Scientist: The target is a DUF736 domain-containing protein: MSTIGTFIRAGDIYTGTLLTLTLNVTVNIVPTDRNSDQGPDYRIYWGSVDCGAAWKRTNEAGRECLSVKIDDPAFPHPIYASLYPDDEPGLFNLVWKRPKG

The starting nanobody, numbered sequentially along its chain, is: QVQLVESGGGMVQPGGSLRLSCAASGFTLDNGVAHWVRRAPGKGPEWVSTILIELDIKSYADSVEGRFTISRDNAKNTLYLQMNSLKPEDTALYYCAKTVLTRTRPGLGYWGQGTQVTVSS

The two are predicted to dock like this:
Amino acid sequence: MSTIGTFIRAGDIYTGTLLTLTLNVTVNIVPTDRNSDQGPDYRIYWGSVDCGAAWKRTNEAGRECLSVKIDDPAFPHPIYASLYPDDEPGLFNLVWKRPKG
Amino acid sequence: QVQLVESGGGMVQPGGSLRLSCAASGFTLDNGVAHWVRRAPGKGPEWVSTILIELDIKSYADSVEGRFTISRDNAKNTLYLQMNSLKPEDTALYYCAKTVLTRTRPGLGYWGQGTQVTVSS
Repeated sequence: MSTIGTFIRAGDIYTGTLLTLTLNVTVNIVPTDRNSDQGPDYRIYWGSVDCGAAWKRTNEAGRECLSVKIDDPAFPHPIYASLYPDDEPGLFNLVWKRPKG
Repeated sequence: QVQLVESGGGMVQPGGSLRLSCAASGFTLDNGVAHWVRRAPGKGPEWVSTILIELDIKSYADSVEGRFTISRDNAKNTLYLQMNSLKPEDTALYYCAKTVLTRTRPGLGYWGQGTQVTVSS
């Protein structure tokens, strides 16, 4: 597992950076207006560019976290990751794991 | 040097209006996330409003939605909070803040000294 980003939550927006060997970009995770169970709970932006979505879920400790999808034409596959709370209040870590296969 | 300076506070009767300003110097309010936060007497900080600047996406705490409006003036490098239908529970010291992104760890970064809003008869 790798931490590929660190975020803060300010109000209802998560903001932070993706930092990998090839990425160093700022993204914002912004709530949607949707009330449908079928749509994402959040959209993800790099500047004004829509590059992904996120869904609320509850981890095993009963705390909310996000399932995150980020995609770009330059990626061989979408990045799927989880946004977990850090021990420090107000901080969140975006955690990625290589898929089996 | 980097500064955020709040102004526009004062005393107002319930139902009144005030417009708070937050002037930025030493950096440009042209991207990222900025906030208004308030601290009532004897209480901890309470988030009030957020703007994602480049998309003009705004959000508000439930307690102020419909009454407060966050905005920004590009030319003046200034963030605003228009406060209408003020209530006594809005009495607080109001701060603006700007998220600062470090390489691996974002923080709330820059804060002002605050401007006092007092709502009473």

Colleague: All structures and mutation effects here come from computation, not from experiment.

Scientist: What does L52K do in the binder's CDR2?

Colleague: Leu52 rests against the target's Asn28. The mutation is predicted to be strongly deleterious, and no reliable binding pose emerges. A charged lysine probably fits poorly where a nonpolar side chain covers this strand.

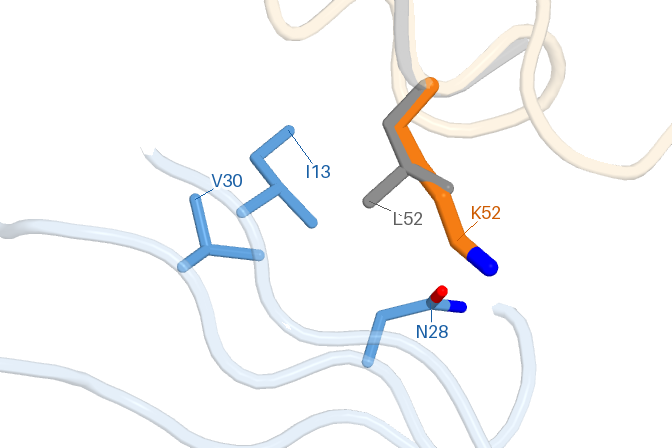
L52K is overlaid on the parent's pose near target Ile13, Asn28 and Val30, with the old side chain gray, the new orange and target residues blue. In every panel, a dashed line is a polar contact in that particular model; the text goes by what most predictions agree on, which may be fewer bonds.

Scientist: How about T102H with P106S, in CDR3?

Colleague: Thr102 grazes target Thr17, while Pro106 lies against target Thr6 and Ile8. This pair is predicted to be deleterious. The candidate cannot be placed with confidence; lost proline packing may contribute, but the two effects cannot be separated.

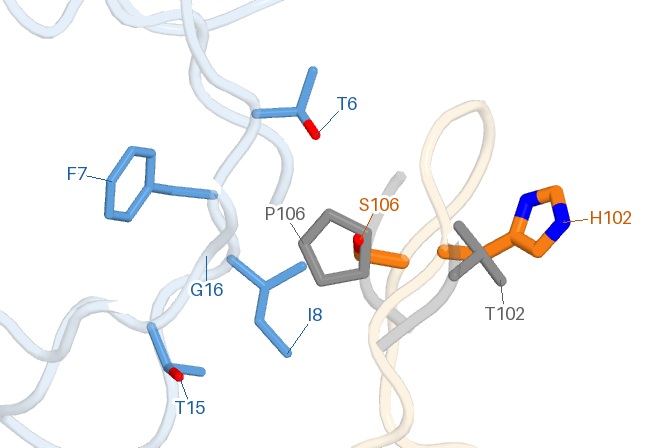
T102H and P106S are shown with target Thr6, Phe7, Ile8, Thr15 and Gly16.

Scientist: And S59K, in CDR2?

Colleague: Ser59 hydrogen-bonds to Asp12 in a target loop. The change is predicted to be neutral, so the parent sequence stays. Lysine meets target Ile13 and Pro31 instead of pairing with the aspartate, and that packing may offset the lost bond.

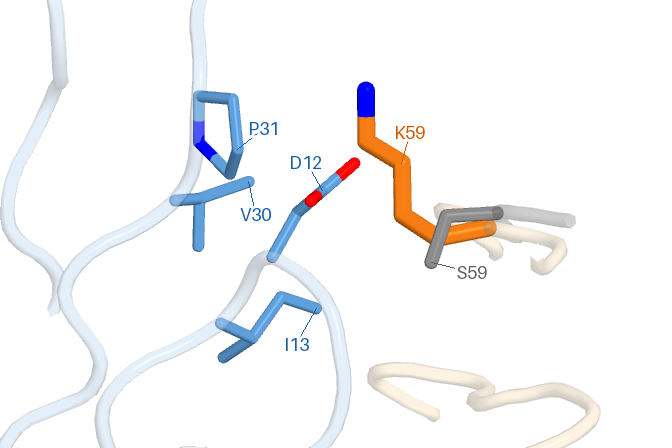
S59K is shown with target Asp12, Ile13, Val30 and Pro31.

Scientist: What happens with G109A?

Colleague: Gly109, in CDR3, has no lasting contact with the target. Alanine is predicted to be deleterious and leaves the pose uncertain. Contacts do not explain this, though the loop may need glycine's backbone freedom.

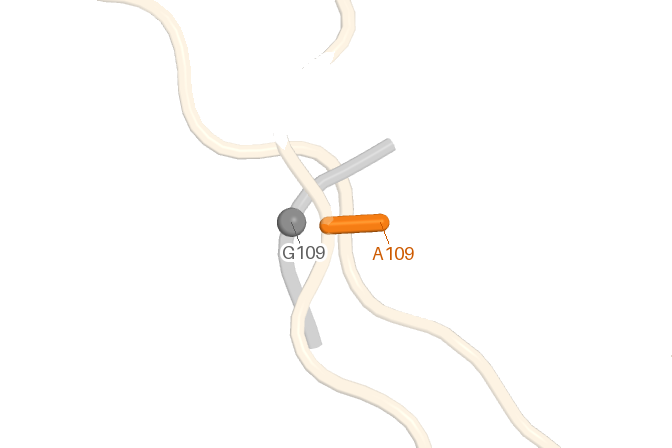
G109A is shown with no target residue close enough to draw.

Scientist: What about I57Y?

Colleague: Ile57, in CDR2, touches target Val30. Tyrosine is predicted to be strongly beneficial, and this candidate becomes the parent sequence. On the target, it keeps Val30, adds packing against Asp12, Ile13 and Pro31, and hydrogen-bonds to Asp12. A broad ring tipped with a hydroxyl seems well matched to a nonpolar patch bordered by an acid.

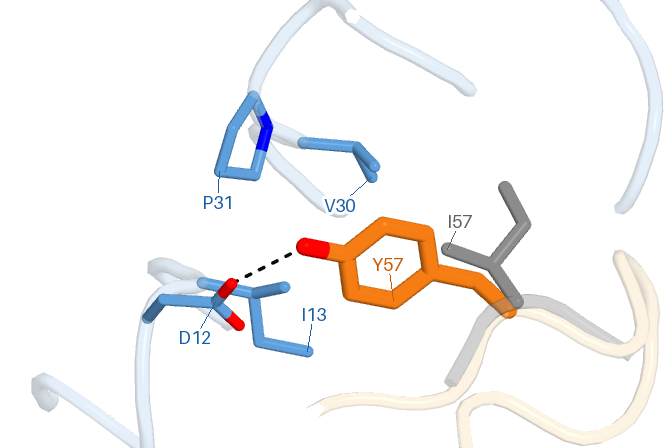
I57Y is shown with target Asp12, Ile13, Val30 and Pro31.

Scientist: How do T50D and R105I fare together?

Colleague: Thr50, in CDR2, brushes target Ala10, Gly11 and Ile13, and Arg105, in CDR3, forms a salt bridge with target Glu88. The combination is predicted to be deleterious. Asp50 brings negative charge near target Asp12, Ile105 finds no stable partner, and binder Val33 loses target Thr15. Repulsion, the missing salt bridge or both could be responsible.

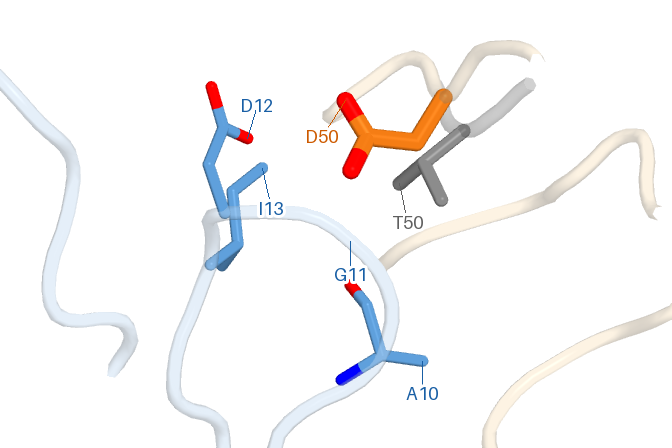
T50D is shown with target Ala10, Gly11, Asp12 and Ile13.

Scientist: What does Y57N do?

Colleague: Tyr57 bonds to target Asp12 and covers the adjoining Ile13, Val30 and Pro31. Replacing it with asparagine is predicted to be strongly deleterious. Asn57 only skims target Asp12, Ile13 and Val30, which suggests that a polar group is of little use here without the ring's reach and surface.

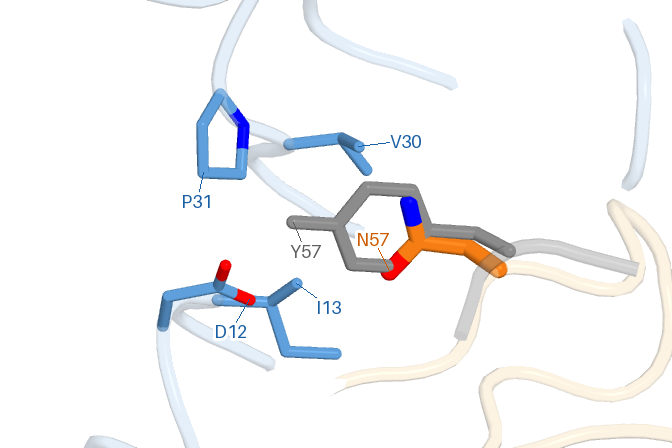
Y57N is shown with target Asp12, Ile13, Val30 and Pro31.

Scientist: And A34M with L101V?

Colleague: Ala34, in CDR1, makes no persistent target contact, and Leu101, in CDR3, sits against target Thr26. Together they give a change that is predicted to be beneficial, so both enter the parent sequence. Met34 makes no persistent contact either, while Val101 touches target Thr17 and Thr26. Binder Thr99 replaces Val33 against target Thr15. The shorter valine may fit these strands better, or methionine may adjust the nanobody's interior; neither can be credited alone.

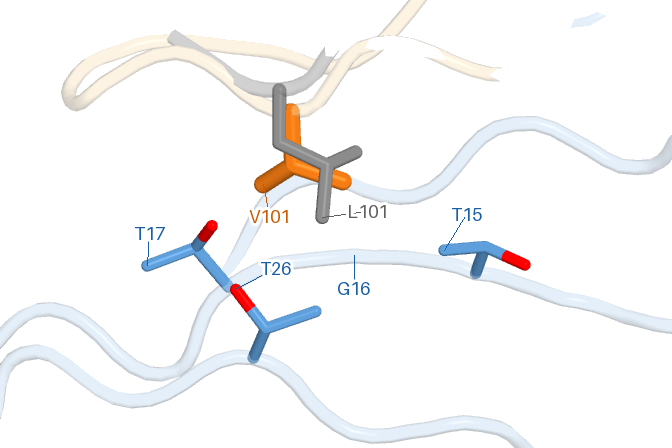
L101V is shown with target Thr15, Gly16, Thr17 and Thr26.

Scientist: What about V33Q plus Y57W?

Colleague: Val33, in CDR1, now lightly touches target Thr15 and Asn28, while Tyr57 packs against and bonds to target Asp12 beside its nonpolar patch. This candidate is predicted to be strongly deleterious. Gln33 meets target Ile13 and hydrogen-bonds to Thr15 and Asn28. Trp57 keeps target Ile13, Val30 and Pro31 but loses Asp12. That loss, or the cost of burying glutamine, may outweigh the new bonds.

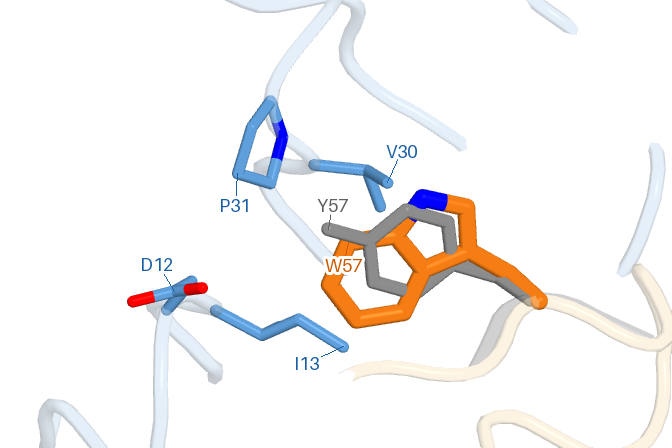
Y57W is shown with target Asp12, Ile13, Val30 and Pro31.

Scientist: How does G107Y fare?

Colleague: Gly107, in CDR3, just reaches target Ile8. The mutation is predicted to be beneficial and joins the parent sequence. Tyrosine also only grazes Ile8, but binder Leu108 now settles against target Ala10. The gain may therefore be indirect, with the larger residue reshaping or steadying the loop.

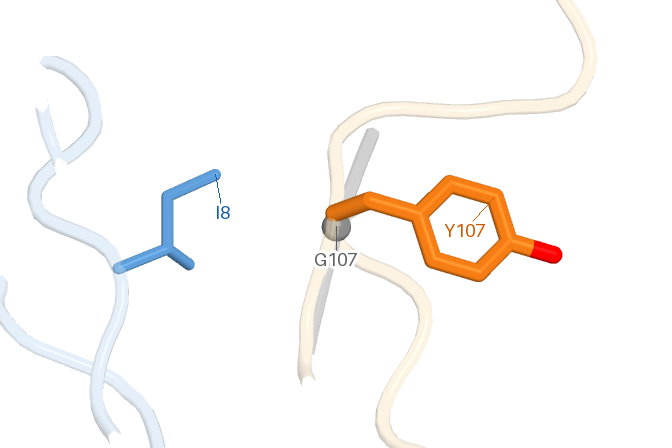
G107Y is shown with target Ile8.

Scientist: And Y57V?

Colleague: Tyr57 spans target Asp12, Ile13, Val30 and Pro31. Valine is predicted to be deleterious. It retains only Val30, and the hydrogen bond disappears. Binder His35 and Leu108 lose target Ala10, and binder Leu52 loses target Ile13, although binder Trp47 and Thr99 gain target Ala10 and Ile8, respectively. Valine is probably too small to cover the patch, letting the interface shift.

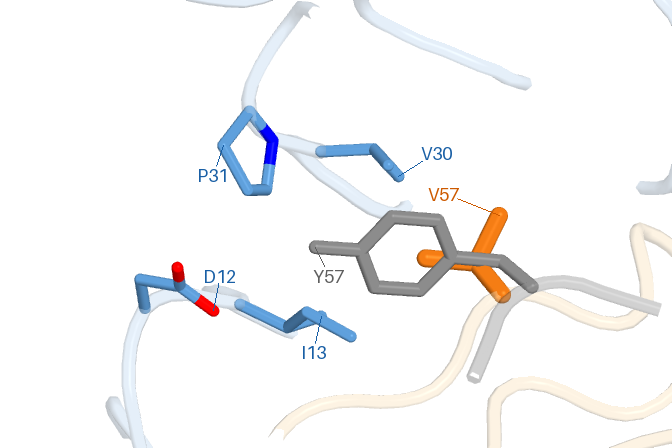
Y57V is shown with target Asp12, Ile13, Val30 and Pro31.

Scientist: What happens with Y107F?

Colleague: Tyr107 has only glancing contact with target Ile8. Removing its hydroxyl is predicted to be neutral, and the parent sequence keeps tyrosine. Phenylalanine touches Ile8 just as lightly, so the hydroxyl appears dispensable here.

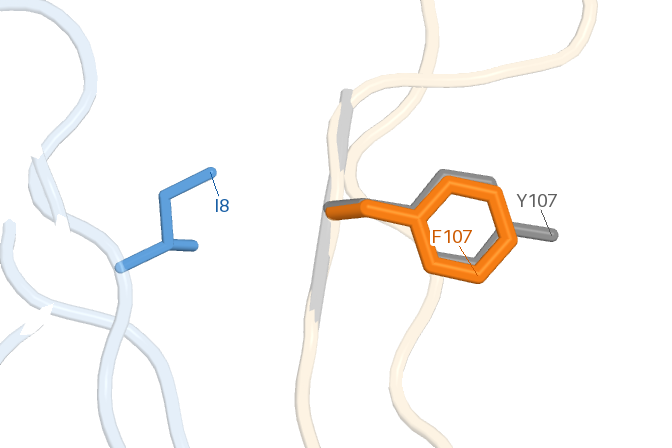
Y107F is shown with target Ile8.

Scientist: How about T50F with V101S?

Colleague: Thr50 now leans on target Ile13, and Val101 on target Thr26. The double mutation is predicted to be strongly deleterious. Phe50 presses against target Ala10, Gly11 and Ile13, while Ser101 hardly reaches target Thr17 and Thr26. Binder Arg105 gains target Thr6, but binder His35 and Leu108 lose target Ala10, and binder Thr99 loses target Thr15. The ring may displace neighbours without offering a polar bond in return, and serine may leave a gap.

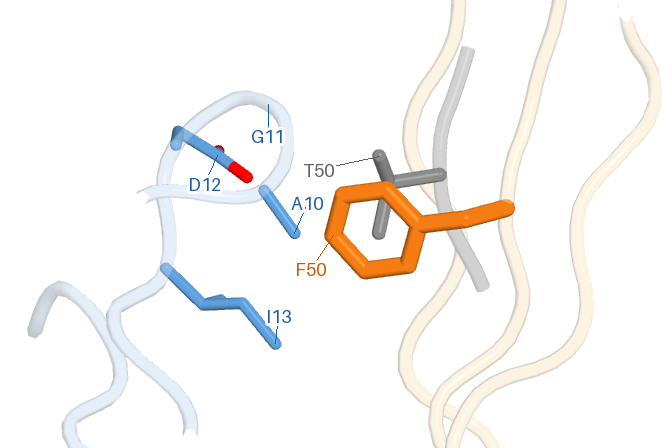
T50F is shown with target Ala10, Gly11, Asp12 and Ile13.

Scientist: What do T50Y and P106N do together?

Colleague: Thr50 contacts target Ile13, and Pro106 lies across target Thr6, Phe7 and Ile8. The net effect is predicted to be neutral, so neither is kept. Tyr50 packs against target Asp12 and Ile13 and bonds to Asp12, while binder Tyr57 gives up those same contacts. Asn106 hydrogen-bonds to the backbone of target Thr6 and still touches Ile8, and binder Val33 gains target Ile13. The candidate seems to trade interactions more than add them.

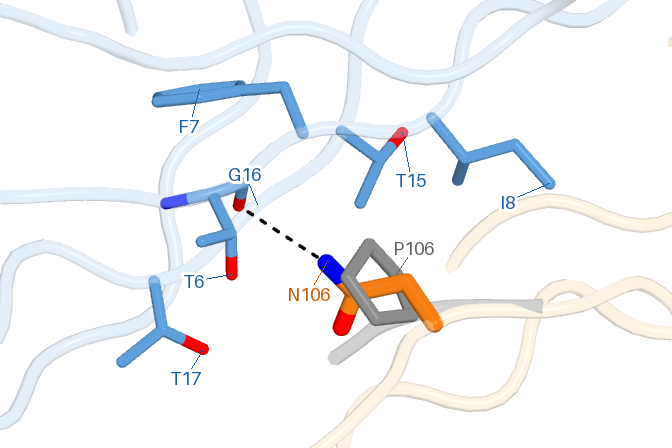
P106N is shown with nearby target residues, including Thr6, Phe7 and Ile8.

Scientist: And H35F with P106W?

Colleague: His35, in CDR1, rests on target Ala10, and Pro106 on the target strand from Thr6 to Ile8. This pairing is predicted to be strongly deleterious. Phe35 keeps Ala10, and Trp106 keeps Thr6 and Ile8 but not Phe7. Binder Val101 and Leu108 come away from target Thr26 and Ala10, respectively. Added bulk may push CDR3 out of position, though either mutation could be at fault.

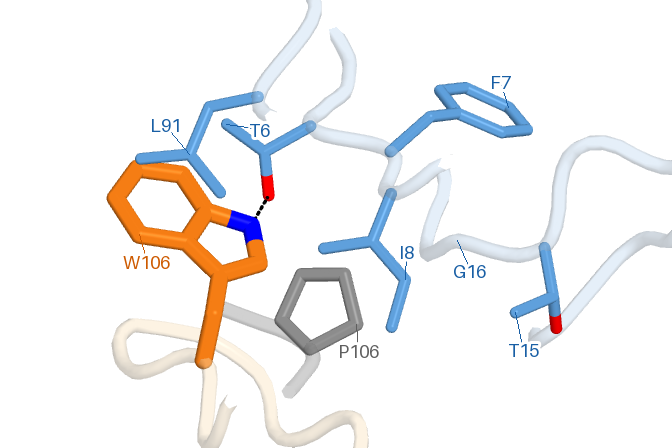
P106W is shown with nearby target residues, including Thr6, Phe7, Ile8 and Leu91.

Scientist: What about T104E?

Colleague: Thr104, in CDR3, brushes target Thr6. Glutamate is predicted to be neutral, leaving the parent sequence unchanged. Its contact with Thr6 is equally faint, so the charge probably stays in solvent.

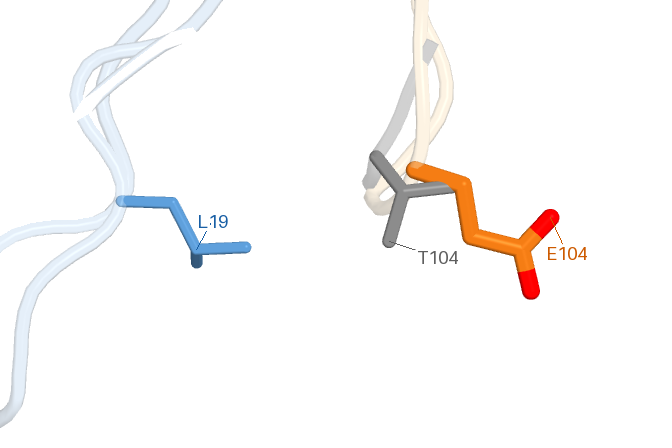
T104E is shown with target Leu19.

Scientist: Which design is best overall?

Colleague: The one carrying A34M, I57Y, L101V and G107Y. Relative to the start, this set is predicted to be strongly beneficial, and its interface is modelled with confidence. Its sequence is: QVQLVESGGGMVQPGGSLRLSCAASGFTLDNGVMHWVRRAPGKGPEWVSTILIELDYKSYADSVEGRFTISRDNAKNTLYLQMNSLKPEDTALYYCAKTVVTRTRPYLGYWGQGTQVTVSS

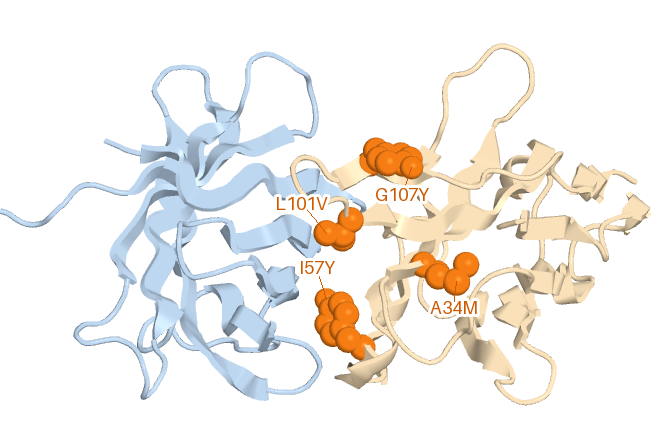
The final complex is shown with the target pale blue, the binder pale orange and the mutated side chains as orange spheres.

Scientist: So what does this target want from a binder?

Colleague: The predictions most clearly favor tyrosine at binder position 57, covering target Ile13, Val30 and Pro31 while bonding to Asp12. Nearby, they favor keeping nonpolar Leu52 against target Asn28, and small, uncharged Thr50 fits against target Ile13.

In CDR3, they favor an aromatic ring at 107 and glycine at 109, possibly for loop shape, with Leu108 joining CDR1's His35 on target Ala10. The best design also places compact Val101 on target Thr26, positive Arg105 by target Glu88, and Pro106 along target Thr6 to Ile8. Evidence for those three, as for binder Met34, His35 and Thr50, comes only from paired mutations. Binder position 59 tolerates lysine, and 104 tolerates glutamate.

The predictions argue against lysine at binder position 52 and small side chains at 57. Less certainly, they disfavor an acid facing target Asp12, and bulk that gains local contacts while costing CDR3 its packing elsewhere.